# A nanobody against a LysR-type helix-turn-helix domain

The target is an HTH lysR-type domain-containing protein from Bacilli, and the sequence shown may be just one domain of it. The binder is a nanobody (VHH) of 114 residues.

Target sequence: MSLSKLEYFVSVAELSSFTQAAKRHYISQTAISQQIASLEKELSIKLFDRTVNPIKLTEAGAVFYKDVQAMLSQYQNAIKKRSISIKIKIAS

Starting design: QVQLVETGGGLVQPGGSLRLSCTASGFPVSTYGMTWYRQAPGKQRELVAVIYSIDGSTNYTDSVRGRFTISRDNTKNMVYLQMNSLKPEDTAVYYCNVAVLDSWGQGTQVTVSS

Predicted starting complex, target first:
């Protein structure tokens, strides 16, 4: 399980498109599709319903999306906090 | 519960500008990726712009890059599409969408014509 697979998953979910998510991450559609299939295999669940157009999250996929989105948001917030000078809010 | 309402469409001359607004209800716009789509008569609905949930980064279809800007206001729970340098080929119904929630607005008509 890699951070990149989770980022790909969130992008495909938010765009309803393997092709558009692949463009975002500068990889081929085949590569992102294989990364998502690998993630589904690791979890032993289907995250996307590929029988509809545009593609949609399955019920299990929607649950997983919420947890992954929250986790990645916390990760991004941690990176931001290291890069920002915190103004003294207690000294006033 | 989940509701999206687009406003701001209209008739504008080539080279003109419009700002579309999408008012979201039932969820915070910061939680999910938000997308604008458009559908011209006789054509398939196509992605125009996206603002991603995680980092607020944006992306655009090639035909609008540099002319359109998607943004969001978390305080007002709104998403915007600023459309500059409009061309006749931008004529379409524009839809606000949250893919993860399978939620669409009713659309707003943009017509670019002399």
């Amino acid at each position: 399980m890699s951070l990149s697979k989770l980022e790909y998953f969130v992008s495909v979910a938010e765009l309803s498109s393997f092709t558009q998510a692949a463009k975002r991450h500068y990889i081929s559609q085949t590569a992102i599709s294989q990364q998502i299939a690998s993630l589904e295999k690791e979890l032993s669940i289907k995250l996307f319903d590929r029988t509809v157009n545009p593609i949609k999250l399955t019920e299990a996929g929607a649950v997983f999306y919420k947890d992954v989105q929250a986790m990645l948001s916390q990760y991004q917030n941690a990176i931001k906090k290291r890069s920002i000078s915190i103004k003294i809010k207690i000294a006033s | 519960q989940v509701q999206l309402v687009e406003t701001g469409g209209g008739l504008v001359q080539p080279g003109g500008s419009l700002r579309l607004s999408c008012t979201a209800s039932g969820f915070p716009v910061s939680t999910y990726g938000m997308t604008w789509y458009r559908q011209a008569p006789g054509k398939q609905r196509e992605l125009v712009a996206v603002i991603y949930s995680i980092d607020g980064s944006t992306n655009y279809t090639d035909s609008v890059r540099g002319r359109f800007t998607i943004s969001r206001d978390n305080t007002k729970n709104m998403v915007y599409l600023q459309m500059n340098s409009l061309k006749p080929e931008d004529t379409a119904v524009y839809y606000c969408n949250v893919a993860v929630l399978d939620s669409w607005g009713q659309g707003t008509q943009v017509t670019v014509s002399s």

Numbering runs sequentially along each chain and follows no antibody scheme. All structures and binding effects here are computed predictions, however plausible, and none is measured.

The starting design sits on a mostly helical surface. In CDR1, the G33 backbone hydrogen-bonds to target E14, and Y32 lies against target Y65. CDR2 stretches from target L15 and R24 across E14 to Q69, L72 and Q76. In CDR3, V100 rests among target A13, E14, L57 and Y65, while D102 forms a salt bridge with target K56.

Each mutation is in the binder, and each mutant is compared with the parent sequence, the best design up to that point.

## Around target E14

A99->P alters a CDR3 alanine that rests against target E14. The modelled interaction is essentially unchanged, and the parent sequence stays. Proline keeps the same contact, so the loop seems to tolerate its rigid ring.

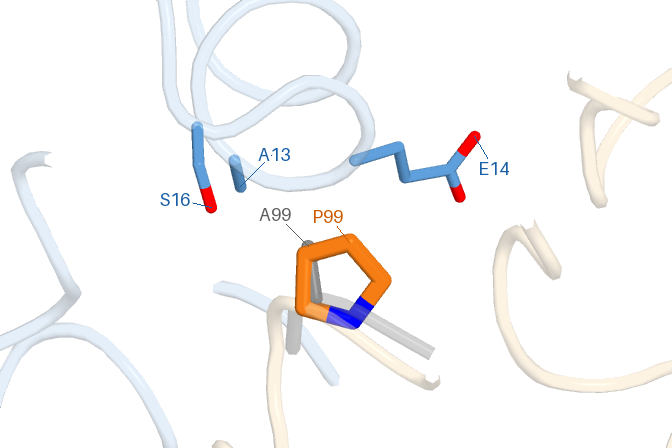
A99->P beside target A13, E14 and S16, with the old side chain gray, the new one orange and target residues blue. Only one of the repeated predictions is pictured each time, with dashes for its possible hydrogen bonds; the text follows the consensus of the predictions, so the two can differ.

S53->D replaces a CDR2 serine that hydrogen-bonds to target E14 through both backbone and side chain, and also touches target Q69. The modelled interaction gets much weaker, with no reliable placement for the binder. Aspartate probably fails by putting a negative charge beside E14 where a hydroxyl donor used to be.

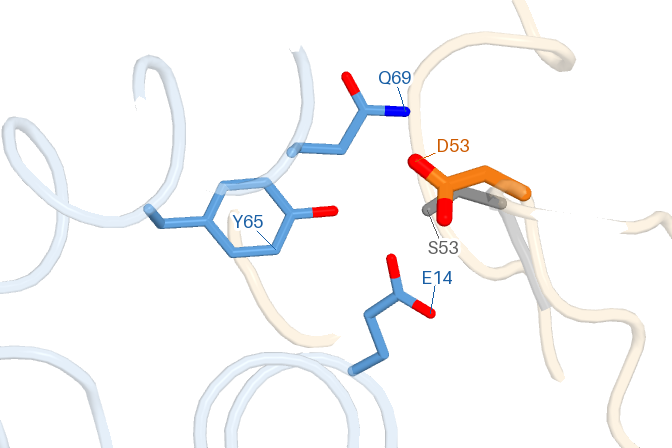
S53->D laid onto the parent's pose, with target E14, Y65 and Q69.

## The CDR1 edge and the body of CDR2

S30->Y changes a CDR1 residue that only grazes target Q69. The modelled interaction gets stronger, and this mutant becomes the parent sequence. Tyrosine also just brushes Q69, so the contacts do not explain the gain.

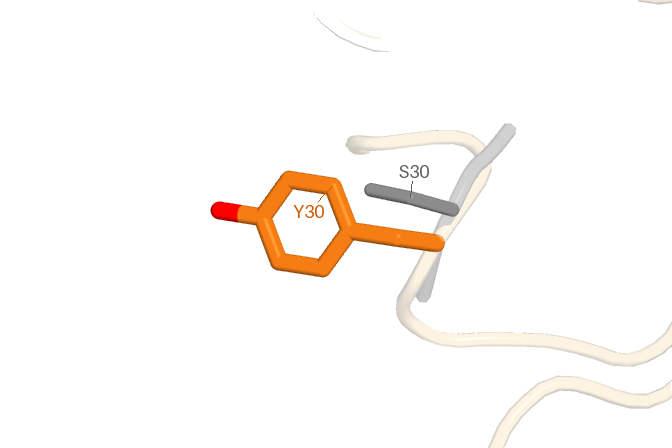
S30->Y, with no target residue near enough to be drawn.

Y52->D swaps out the CDR2 ring that lies against target L15 and R24. The result is a far weaker modelled interaction. D52 forms a salt bridge with R24, but binder D55 loses its own, and the packing of position 52 on L15 disappears. New contacts from binder L47 to target Q20 and from the S53 backbone to target Q69 do not compensate. The site likely needs a nonpolar surface more than another charge.

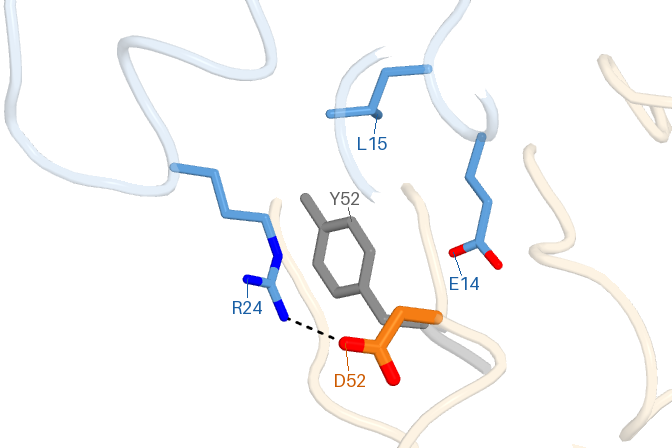
Y52->D with target E14, L15 and R24.

S53->T/A99->R changes both the serine bonded to target E14 and the alanine resting on it. The modelled interaction weakens sharply, and no dependable pose emerges. Threonine's extra methyl or arginine's length could crowd the space around E14, but their effects cannot be separated.

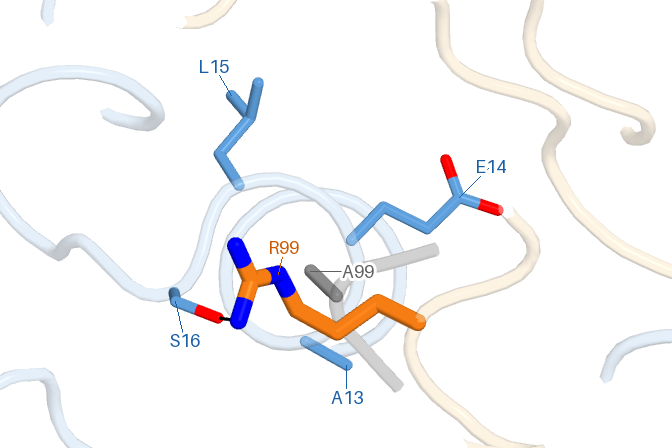
A99->R from the double mutant, with target A13, E14, L15 and S16.

I54->L rearranges the CDR2 side chain that, in the current parent, lies on target Q69 and L72. This weakens the modelled interaction. Leucine keeps both partners and reaches target S73, but binder S53 no longer packs against Q69. The different branching may nudge the loop out of its fit, suggesting that shape matters here as well as hydrophobicity.

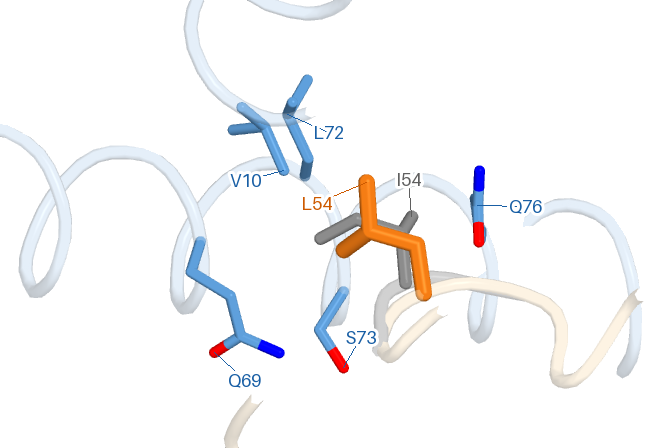
I54->L with target V10, Q69, L72, S73 and Q76.

## Facing target R24

Y52->R returns to the ring against target L15 and R24. The modelled interaction becomes much weaker, and the binder's position is uncertain. Arginine would bring a positive charge up to R24 and cover L15 poorly. With both charges faring badly at 52, loss of the ring is a likely shared cause.

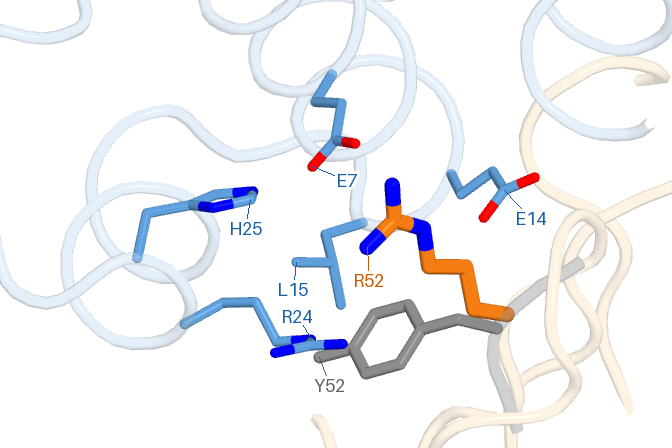
Y52->R with target E7, E14, L15, R24 and H25.

D55->E lengthens the CDR2 acid that pairs with target R24. The modelled interaction holds about level, so the parent sequence is retained. E55 leaves R24 and lies against target Q76 and K80, which may offset the lost salt bridge.

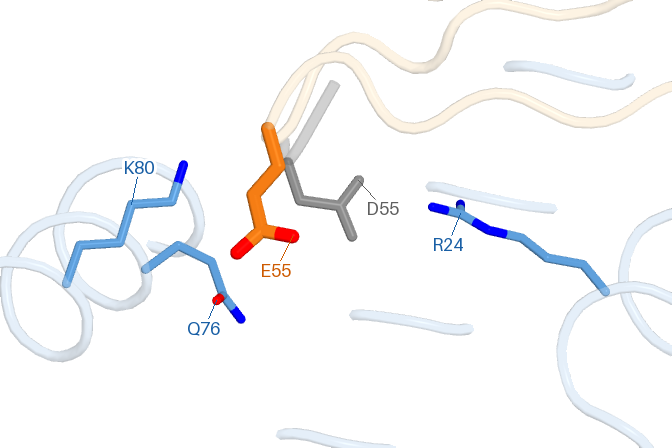
D55->E with target R24, Q76 and K80.

## CDR1 along target Y65 and E14

Y32->A/G33->F changes the tyrosine against target Y65 and the glycine whose backbone bonds to target E14. A large drop in the modelled interaction follows, without a trustworthy pose. Removing one ring may cost packing, and adding the other may block the backbone's approach to E14. Either or both could be responsible.

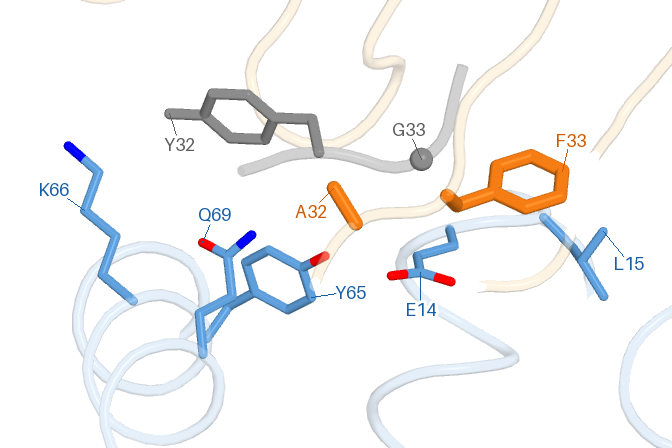
Y32->A/G33->F with target E14, L15, Y65, K66 and Q69.

Y32->F/S53->E again alters the ring on target Y65, together with the serine bonded to target E14. The modelled interaction is far weaker, and the complex cannot be placed with confidence. Phenylalanine preserves the ring, whereas glutamate repeats the charge of S53->D. Repulsion from E14 is therefore a plausible cause, though neither mutation is tested alone.

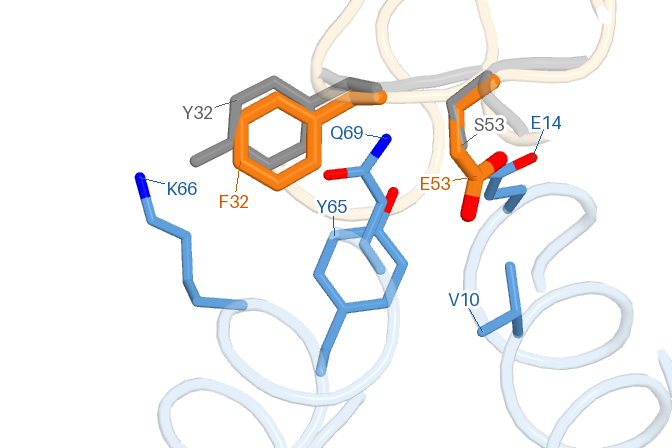
Y32->F/S53->E laid onto the parent's pose, with target V10, E14, Y65, K66 and Q69.

## CDR2 from target L15 to Q76

Y52->F removes only the hydroxyl from the ring on target L15 and R24. The modelled interaction strengthens, and F52 joins Y30 in the parent sequence. Phenylalanine keeps both contacts. The ring seems to be the useful part, suiting the leucine and the arginine's flat side chain, and dropping the hydroxyl may lower the cost of burying it.

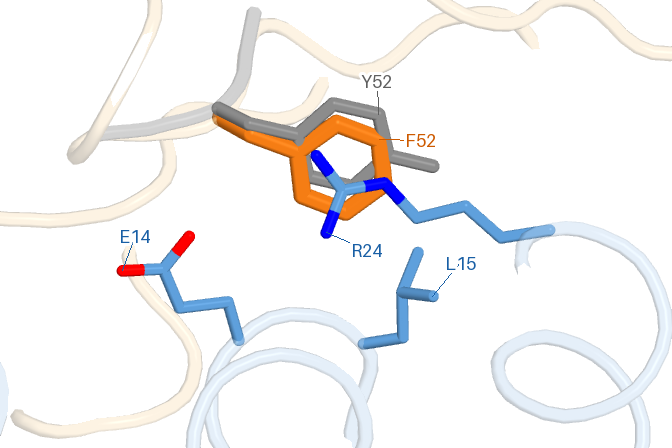
Y52->F with target E14, L15 and R24.

I54->G/S57->R replaces the isoleucine now on target Q69, L72 and Q76, and the serine hydrogen-bonded to target R24. Together they leave the modelled interaction much weaker. G54 makes no lasting contact, and R57 sits close to the like charge of R24. Binder D55 loses its salt bridge and S53 its packing on Q69, while T31 shifts its backbone bond from target Y65 to Q69 and F52 meets target E14. Lost packing and repulsion may both contribute.

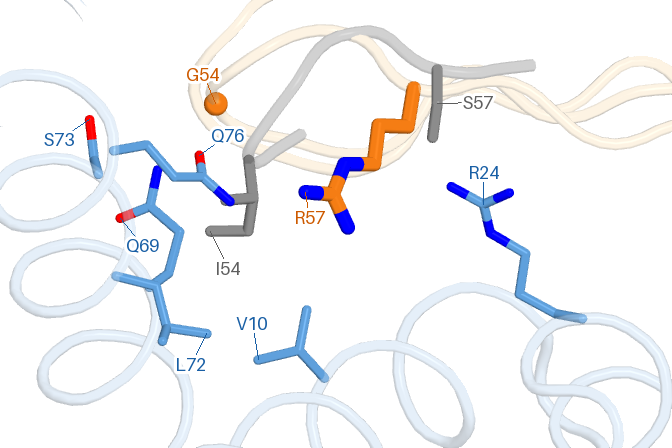
I54->G/S57->R with target V10, R24, Q69, L72, S73 and Q76.

I54->Y/A99->P changes that same isoleucine and the CDR3 alanine, which by now only skims target A13, E14 and S16. The modelled interaction gets stronger, and both mutations enter the parent sequence. Y54 spreads over target V10, L72, S73 and Q76, P99 rests on E14, and the backbone of binder Y30 gains a hydrogen bond to target Q69. A broad ring plausibly suits this helical patch. Proline alone was neutral earlier, but Y54 is never tested alone, so the gain belongs to the pair.

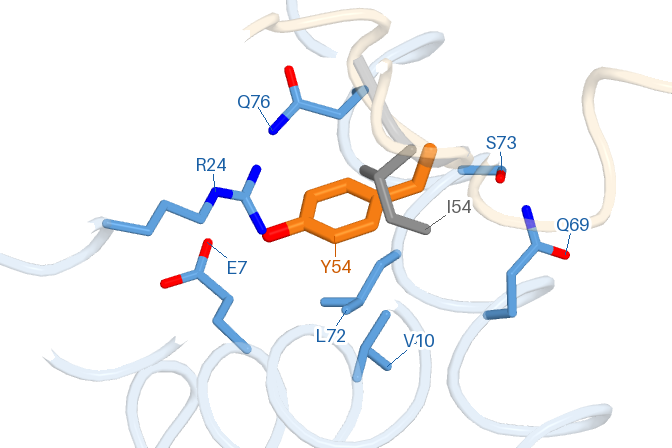
I54->Y from the double mutant, with target E7, V10, R24, Q69, L72, S73 and Q76.

## The flanks of CDR1 and CDR2

Y30->K/V50->S alters the residue whose backbone bonds to target Q69 and the CDR2 valine against target L15. The modelled interaction comes out weaker. K30 and S50 scarcely reach those partners, and binder L47 loses its contact with target Q20, although F52 picks up target E14. Reduced nonpolar cover on L15 and the lost backbone bond are both possible reasons.

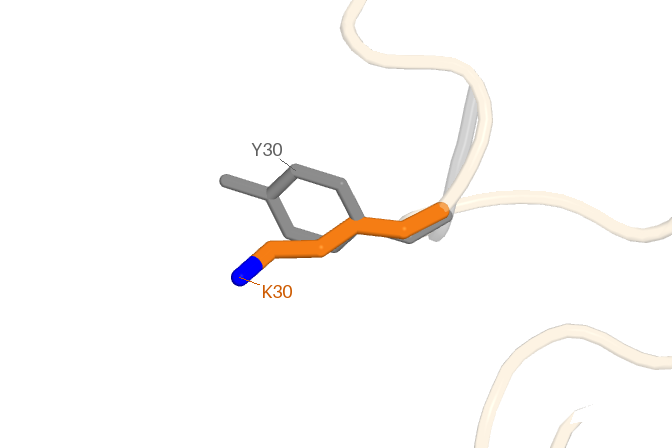
Y30->K from the double mutant, with no target residue within drawing range.

S57->E replaces the serine hydrogen-bonded to target R24. There is no appreciable change in the modelled interaction, and the parent sequence keeps S57. Glutamate forms a salt bridge with R24, but the cost of shedding water from the charges may cancel any benefit.

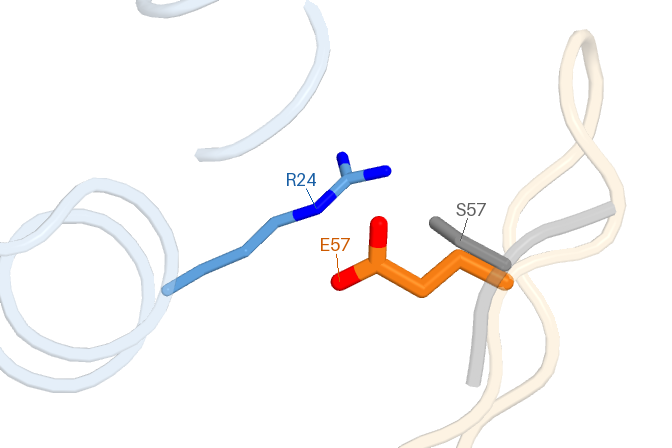
S57->E with target R24.

G33->W adds a side chain where the CDR1 backbone bonds to target E14. The modelled interaction gets far weaker, and no convincing pose is found. As with the mutant carrying F33, a bulky ring probably has no room this close to the target.

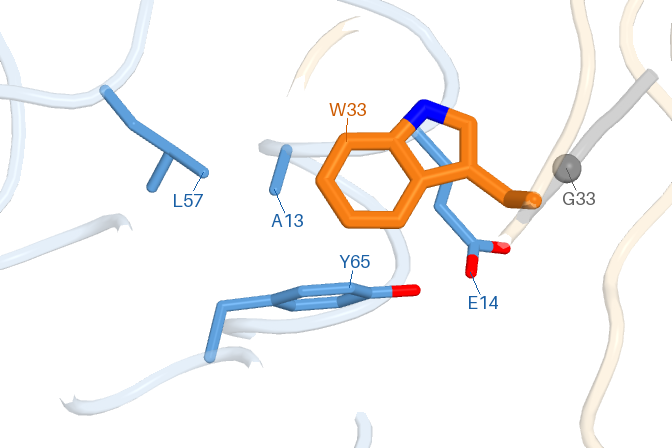
G33->W with target A13, E14, L57 and Y65.

## The assembled interface

The best design carries S30->Y/Y52->F/I54->Y/A99->P. Its modelled interaction is far stronger than that of the starting design, and its interface is predicted with confidence.

Final design: QVQLVETGGGLVQPGGSLRLSCTASGFPVYTYGMTWYRQAPGKQRELVAVIFSYDGSTNYTDSVRGRFTISRDNTKNMVYLQMNSLKPEDTAVYYCNVPVLDSWGQGTQVTVSS

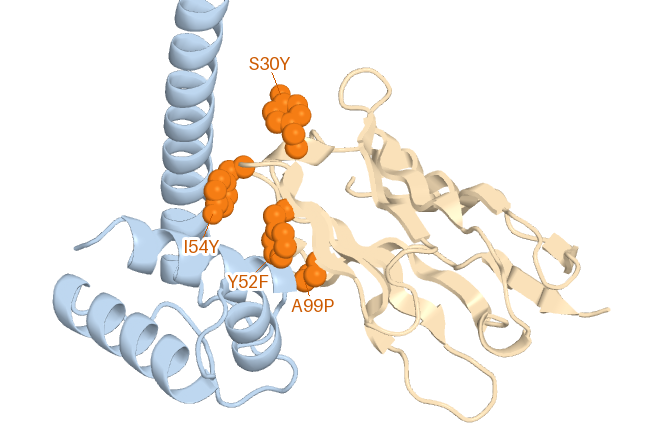
The final complex, with the target pale blue, the binder pale orange and side chains that differ from the start as orange spheres.

The predictions favor small binder residues around target E14: glycine at 33 and serine at 53, both hydrogen-bonded to it, with alanine or proline at 99. They also favor nonpolar cover for target L15 from V50 and F52, and a broad ring at 54, tested alongside P99, over target V10, L72, S73 and Q76. Tyrosine is preferred to serine at 30, for reasons that remain unclear.

Target R24 is served by binder D55 and S57, and glutamate at either position is tolerated without predicted gain. Binder Y32 on target Y65 and K66, V100 among target A13, E14, L57 and Y65, and D102 paired with target K56 complete the main contacts, though none is tested alone.

The predictions argue against bulk at 33, an acid at 53, either charge at 52 and leucine at 54. Glycine at 54 and arginine at 57 or 99 also look risky, but they appear only in double mutants.